Interviewer: The target is an AsnC family transcriptional regulator from Primorskyibacter: MTTCVFVQIRCKPGTTYLVADAIALKEIHSELYSTSGEYDLLMKLYIPEGEDVGKFINSHMLDIDGLERTMTTMTFKAF

The starting design is a 94-residue minibinder: GRKIVEMKEFEFSFSSKEELREKIKEVIEKVEKEAKEKGLSVGLNVALVDENGKEVLGSISAPDDLRPLLDYDFEFPEGVKIKSARIYASFLKN

Structure prediction before any mutation:
């Protein structure tokens, strides 16, 4: 069973579309939205079974120009 | 863009948010020194790990400025016993 996670993404000023385009090219997300508030993007993705979530996010996200920080939220149950 | 050329992992236990913050600071100082010596930049991903070894709380990445991680107030999930933290450091070359 894959693990569903949500990643809130804060981008440097003026870079949100650049970051969103970079995420799209990596093709790792199931959904990606721009949002209001402290974070600029919200990403939903599924982590392959047996992979460490933090390692997966680190290896796919940290090379994206314009990225300032992320917050990953694990899910446990879908209702 | 940048390329990840090396990744390092750190893991440690902690008994308080203050201890967590102090150990994160130690890792930041170590990886920033190493990155400077190698002419690289570095980003971090911090994960909280439950007693079963499962990462259960999200991470913060700061590929160009790691100091905001020191001010982050981790909200521990209700009903989850946090045992340790893992830090993934990615070293990047332009």

Where do they meet?

Designer: The binder pairs its backbone with the target strand around T70 and T72, while its sheet covers the target helix bearing G54, K55, N58 and S59. All structures and outcomes here are computed, not measured.

Interviewer: First comes M7E+G58D. Binder M7 rests on target S59, and G58 shares a backbone hydrogen bond with target T72. Tighter or looser?

Designer: Neither; predicted affinity matches the start, which remains the incumbent. E7 hydrogen-bonds to S59 and D58 keeps the backbone bond, so both contacts survive in some form.

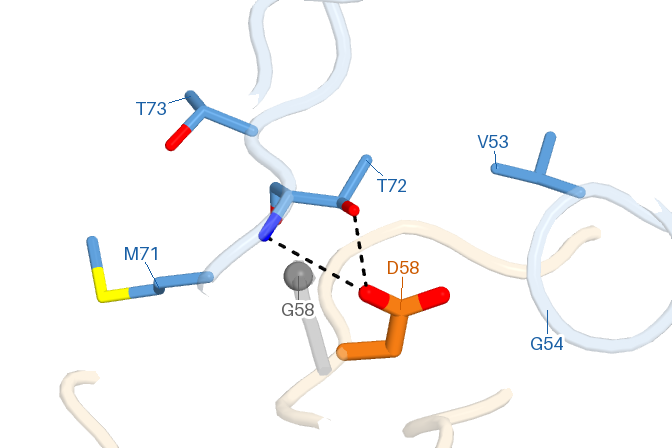
G58D near target M71, T72 and T73, with the old side chain gray, the new orange and target residues blue. The close-ups each come from a single predicted structure, whose polar contacts are dashed; only those that persist from model to model count as bonds in the text.

Interviewer: Binder E55 lies near target D52 and hydrogen-bonds to target G54's backbone. Does E55Q hold on as well?

Designer: Even better, in the prediction, and it becomes the incumbent. Q55 keeps that bond and settles against target V53 and M74. The neutral amide probably relieves repulsion between two acids.

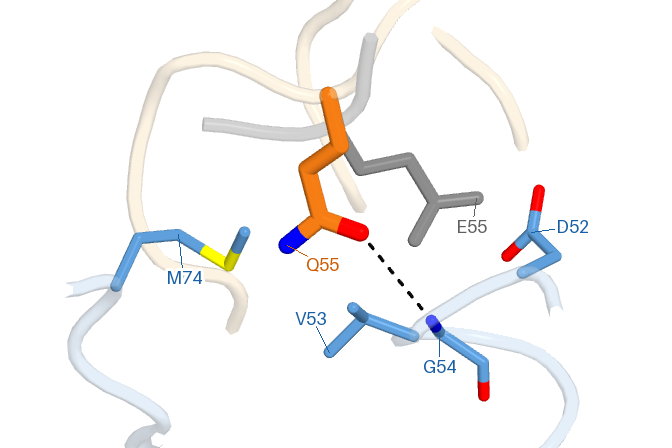
E55Q among target D52, V53, G54 and M74.

Interviewer: Binder G1 grazes target D65, and G58 now only skims target T72 to M74. Would G1M+G58A tighten or loosen the grip?

Designer: Loosen it, as modelled. M1 reaches target D63 and D65, and A58 meets target M71 and T72, but binder Q55 loses target M74. This round alone cannot assign blame.

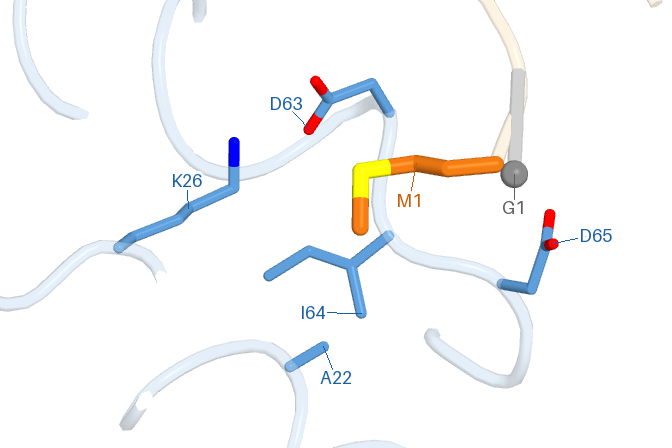
G1M near target K26, D63 and D65.

Interviewer: How does binding shift with G1M alone, replacing that same glycine?

Designer: No shift is predicted, although M1 lies against target K26, D63 and I64. That casts suspicion on G58A in the previous round, though bulk alone is a poor explanation, since aspartate was tolerated there.

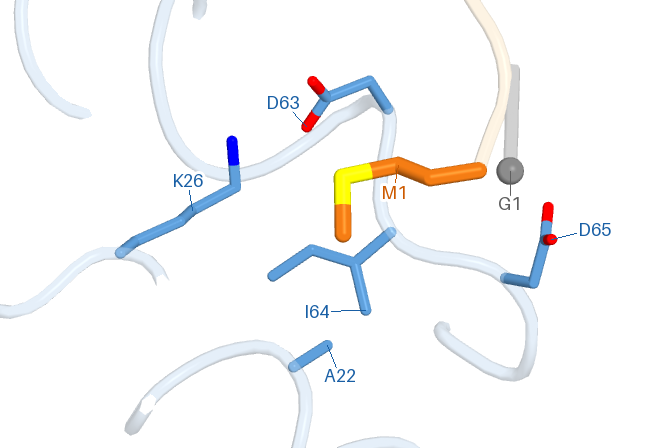
G1M beside target K26, D63 and I64.

Interviewer: Binder A89 just brushes target N58. If the incumbent acquires A89S, which way does binding move?

Designer: Probably nowhere; the prediction stays flat. Serine is equally marginal to the interface.

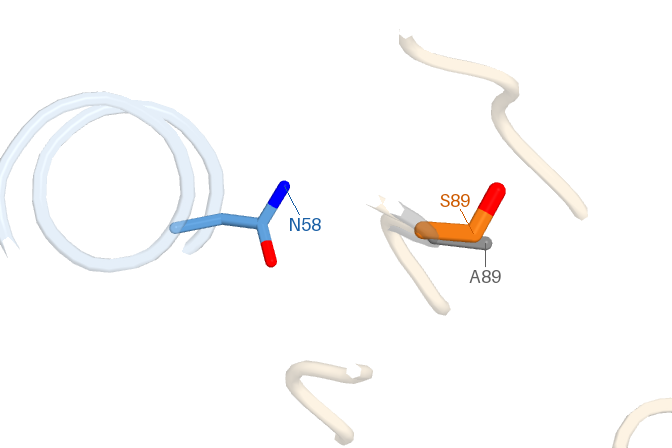
A89S near target N58.

Interviewer: Binder G1 grazes target D65, and P63 leans on target L67. Briefly, G1M+P63V and binding?

Designer: A predicted improvement, and both enter the incumbent. M1 covers target A22, K26, D63 and I64. V63 touches target L62 and forms a backbone hydrogen bond with target E68. Valine has the backbone NH that proline lacks, which plausibly extends the strand pairing. G1M alone was neutral, pointing to P63V, though it may need the methionine.

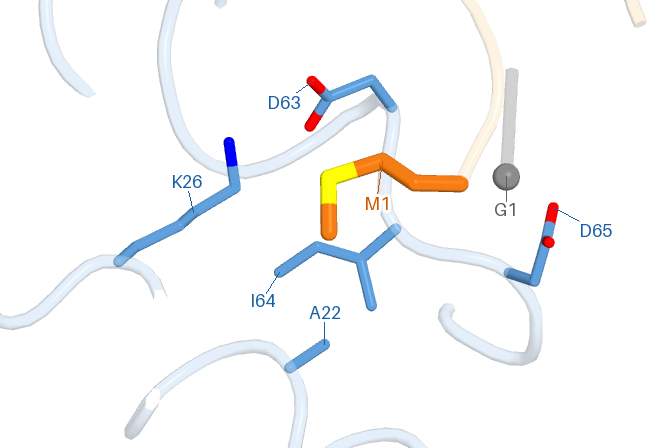
G1M against target A22, K26, D63 and I64.

Interviewer: Binder S41 has no lasting target contact. Is S41E tighter or looser?

Designer: Neither, by the prediction. The glutamate finds no partner either.

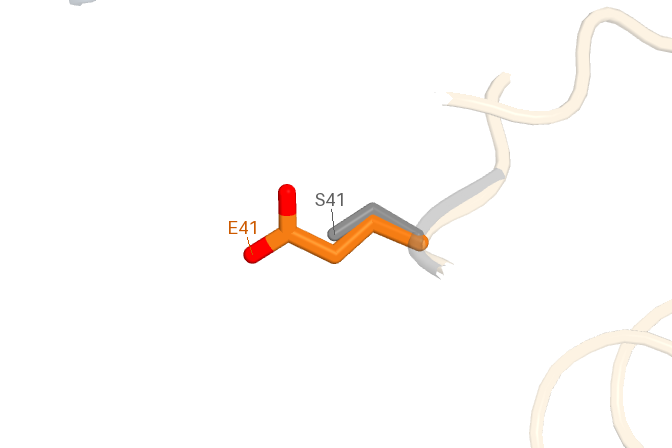
S41E, with no target residue close enough to draw.

Interviewer: Binder R2 has a backbone bond to target D63 and a salt bridge to target D65, while R86 bridges to target D52. Does R2E+R86L hold on as well?

Designer: No, it is predicted to hold less well. E2 disengages, L86 hardly reaches D52, and binder M1 loses several contacts. Removing two positive charges and adding an acid probably suits this acidic surface poorly, but the substitutions' shares are unresolved.

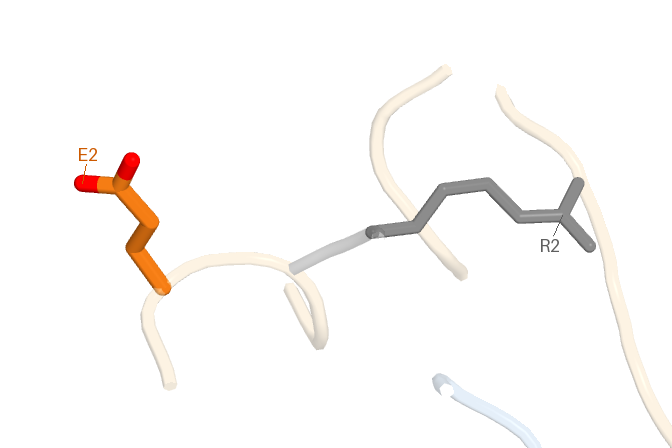
R2E, with the old binder laid onto the new pose and no target residue close enough to draw.

Interviewer: Binder Y88 covers target D52, G54, K55 and N58, hydrogen-bonding to D52 and N58; A89 brushes N58. Would Y88W+A89T tighten or loosen the grip?

Designer: Likely neither, as computed. Tryptophan, another aromatic hydrogen-bond donor, reproduces tyrosine's contacts, and T89 stays peripheral.

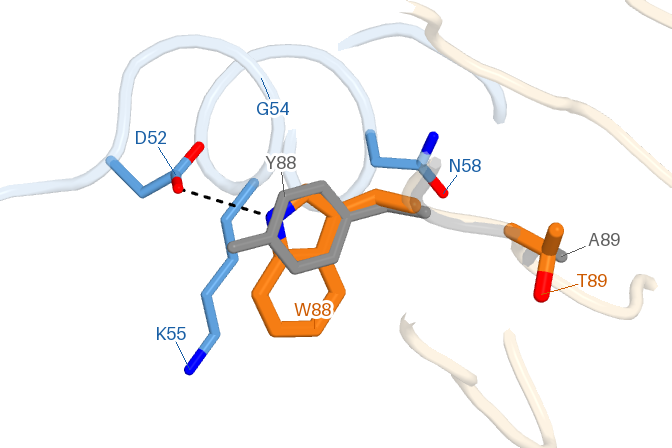
Y88W+A89T by target D52, G54, K55 and N58.

Interviewer: Binder A47 makes no stable contact. Does A47F shift binding?

Designer: Not in the prediction. The ring reaches target G54, but binder S61 and S90 each lose a contact, perhaps cancelling the gain.

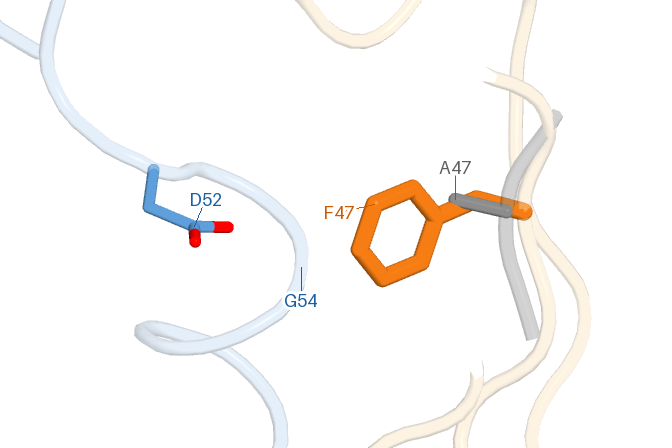
A47F near target D52 and G54.

Interviewer: Binder K54 also has no regular partner. Suppose the incumbent acquires K54E?

Designer: Modelled binding stays level. E54 remains unengaged, so the charge reversal apparently matters little.

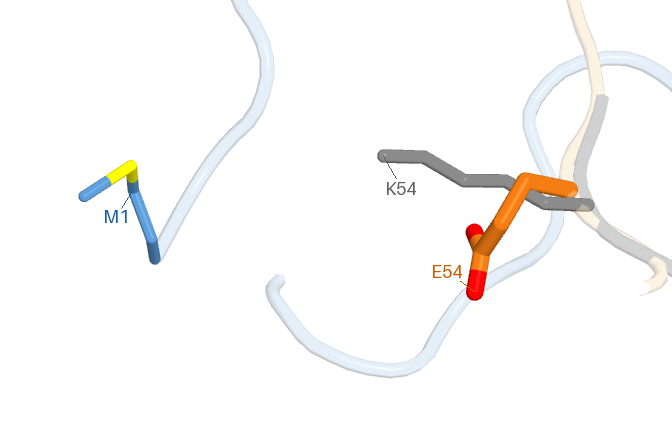
K54E near the target's M1.

Interviewer: Back to binder R2, bonded to target D63 and D65. Briefly, R2M?

Designer: No predicted effect. M2 keeps the backbone bond and rests against D63. Its salt bridge goes, as does the one between binder D64 and target K12. So R2's charge seems dispensable, and the earlier loss more likely reflects the added acid, R86L, or both.

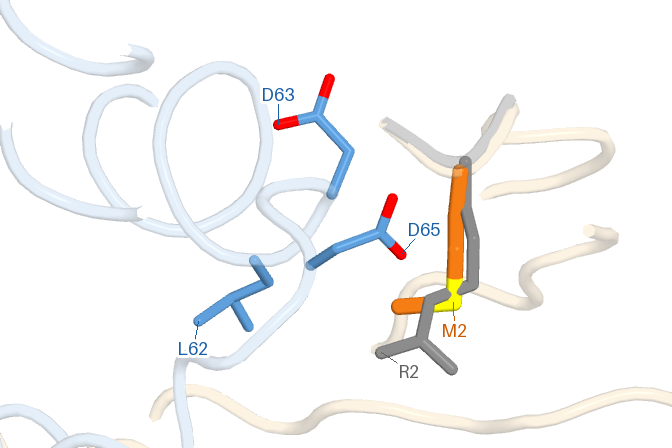
R2M beside target L62, D63 and D65.

Interviewer: Binder S90 hydrogen-bonds to target N58's side chain and backbone. Is S90R tighter or looser?

Designer: Far looser, the prediction says. R90 gains a salt bridge to target D63 and contacts target N58 and S59, but the bond to N58's side chain disappears, and binder I4 loses S59 and D63. The long arginine probably crowds a spot suited to serine.

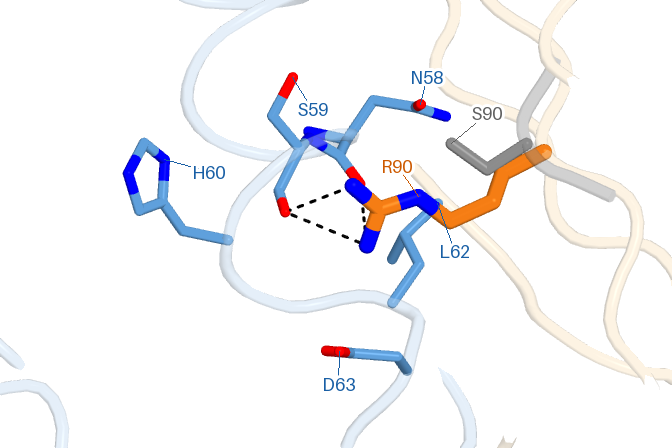
S90R among target N58, S59, L62 and D63.

Interviewer: Binder Y88 again, spanning target D52 to N58. Does Y88L hold on as well?

Designer: Just as well, as modelled. Leucine gives up D52 but still lies on target G54 and K55 and keeps its backbone bond to N58. Covering that patch seems to matter more than having a ring.

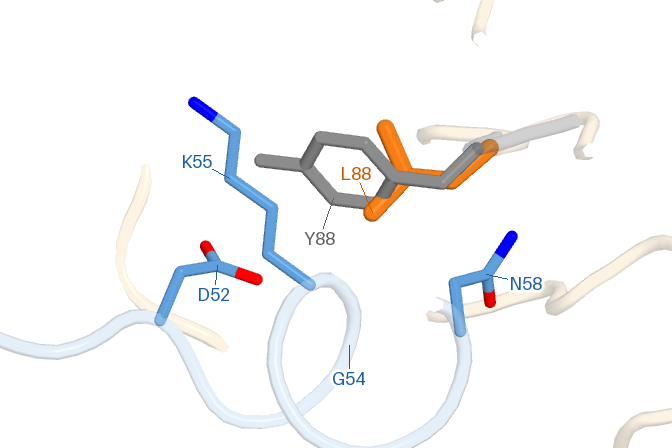
Y88L by target D52, G54, K55 and N58.

Interviewer: Binder L57 only grazes target M74. Would L57T tighten or loosen the grip?

Designer: Tighten it, in the prediction, making this the incumbent. T57 also scarcely touches M74, so its own contacts don't explain the gain. The effect may be indirect: binder Q55 regains target M74 and binder M7 reaches target N58, though binder I60 leaves target M71.

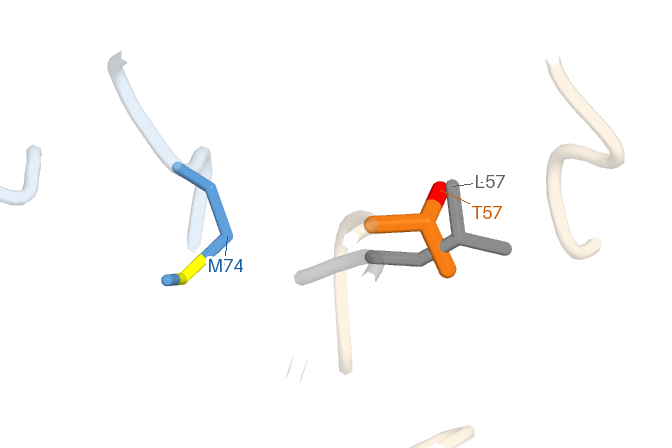
L57T near target M74.

Interviewer: Binder Y72 rests against target M71. How does Y72D shift binding?

Designer: Sharply downward, as computed. D72 forms a salt bridge with target R69, but the M71 contact is gone, and binder Q55 loses target V53. A small charged group apparently cannot replace a ring covering methionine.

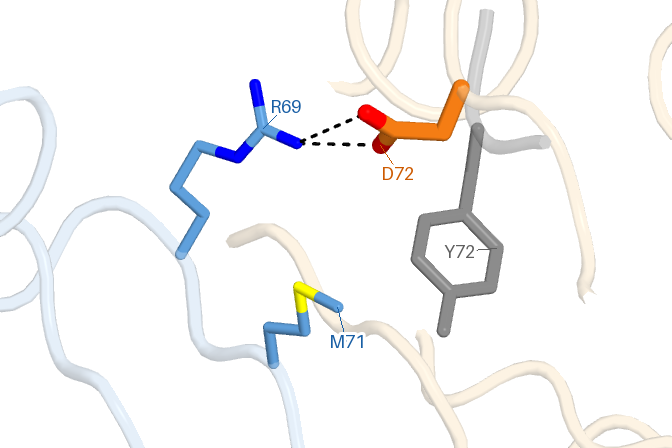
Y72D near target R69 and M71.

Interviewer: Binder G53 has no persistent contact. With G53L, where would binding go?

Designer: Probably nowhere, by the prediction. Leucine only skims target D52, and binder Y88 loses its hydrogen bond to that residue.

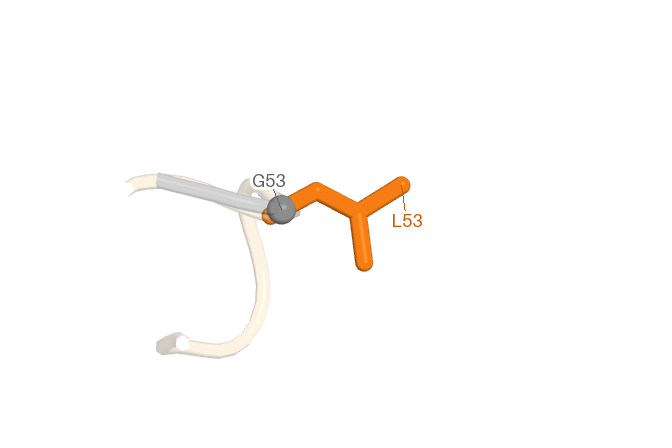
G53L, with no target residue close enough to draw.

Interviewer: Which design is best overall?

Designer: The one carrying G1M+E55Q+L57T+P63V, predicted to bind far better than the start, with a confidently modelled interface: MRKIVEMKEFEFSFSSKEELREKIKEVIEKVEKEAKEKGLSVGLNVALVDENGKQVTGSISAVDDLRPLLDYDFEFPEGVKIKSARIYASFLKN

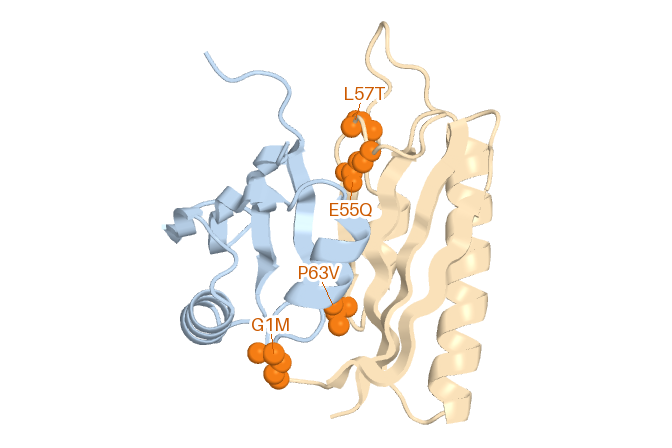
The final complex, target pale blue and binder pale orange, with side chains that differ from the start as orange spheres.

Interviewer: What does this target want from a binder?

Designer: The predictions favor backbone pairing from binder S59, S61 and V63 to target T72, T70 and E68, with valine rather than proline at 63, at least alongside M1. They favor neutral glutamine at binder 55 against target V53 and M74, and threonine at 57. Binder 72 suits a ring over target M71, 88 an aromatic or leucine over target G54 and K55, and 90 a small polar side chain for target N58.

Keeping binder R86 opposite target D52 looks prudent. Avoid an acid at binder 55, and probably glutamate at 2 and alanine at 58. Above all, avoid trading close packing for a salt bridge, which accompanies both large predicted losses.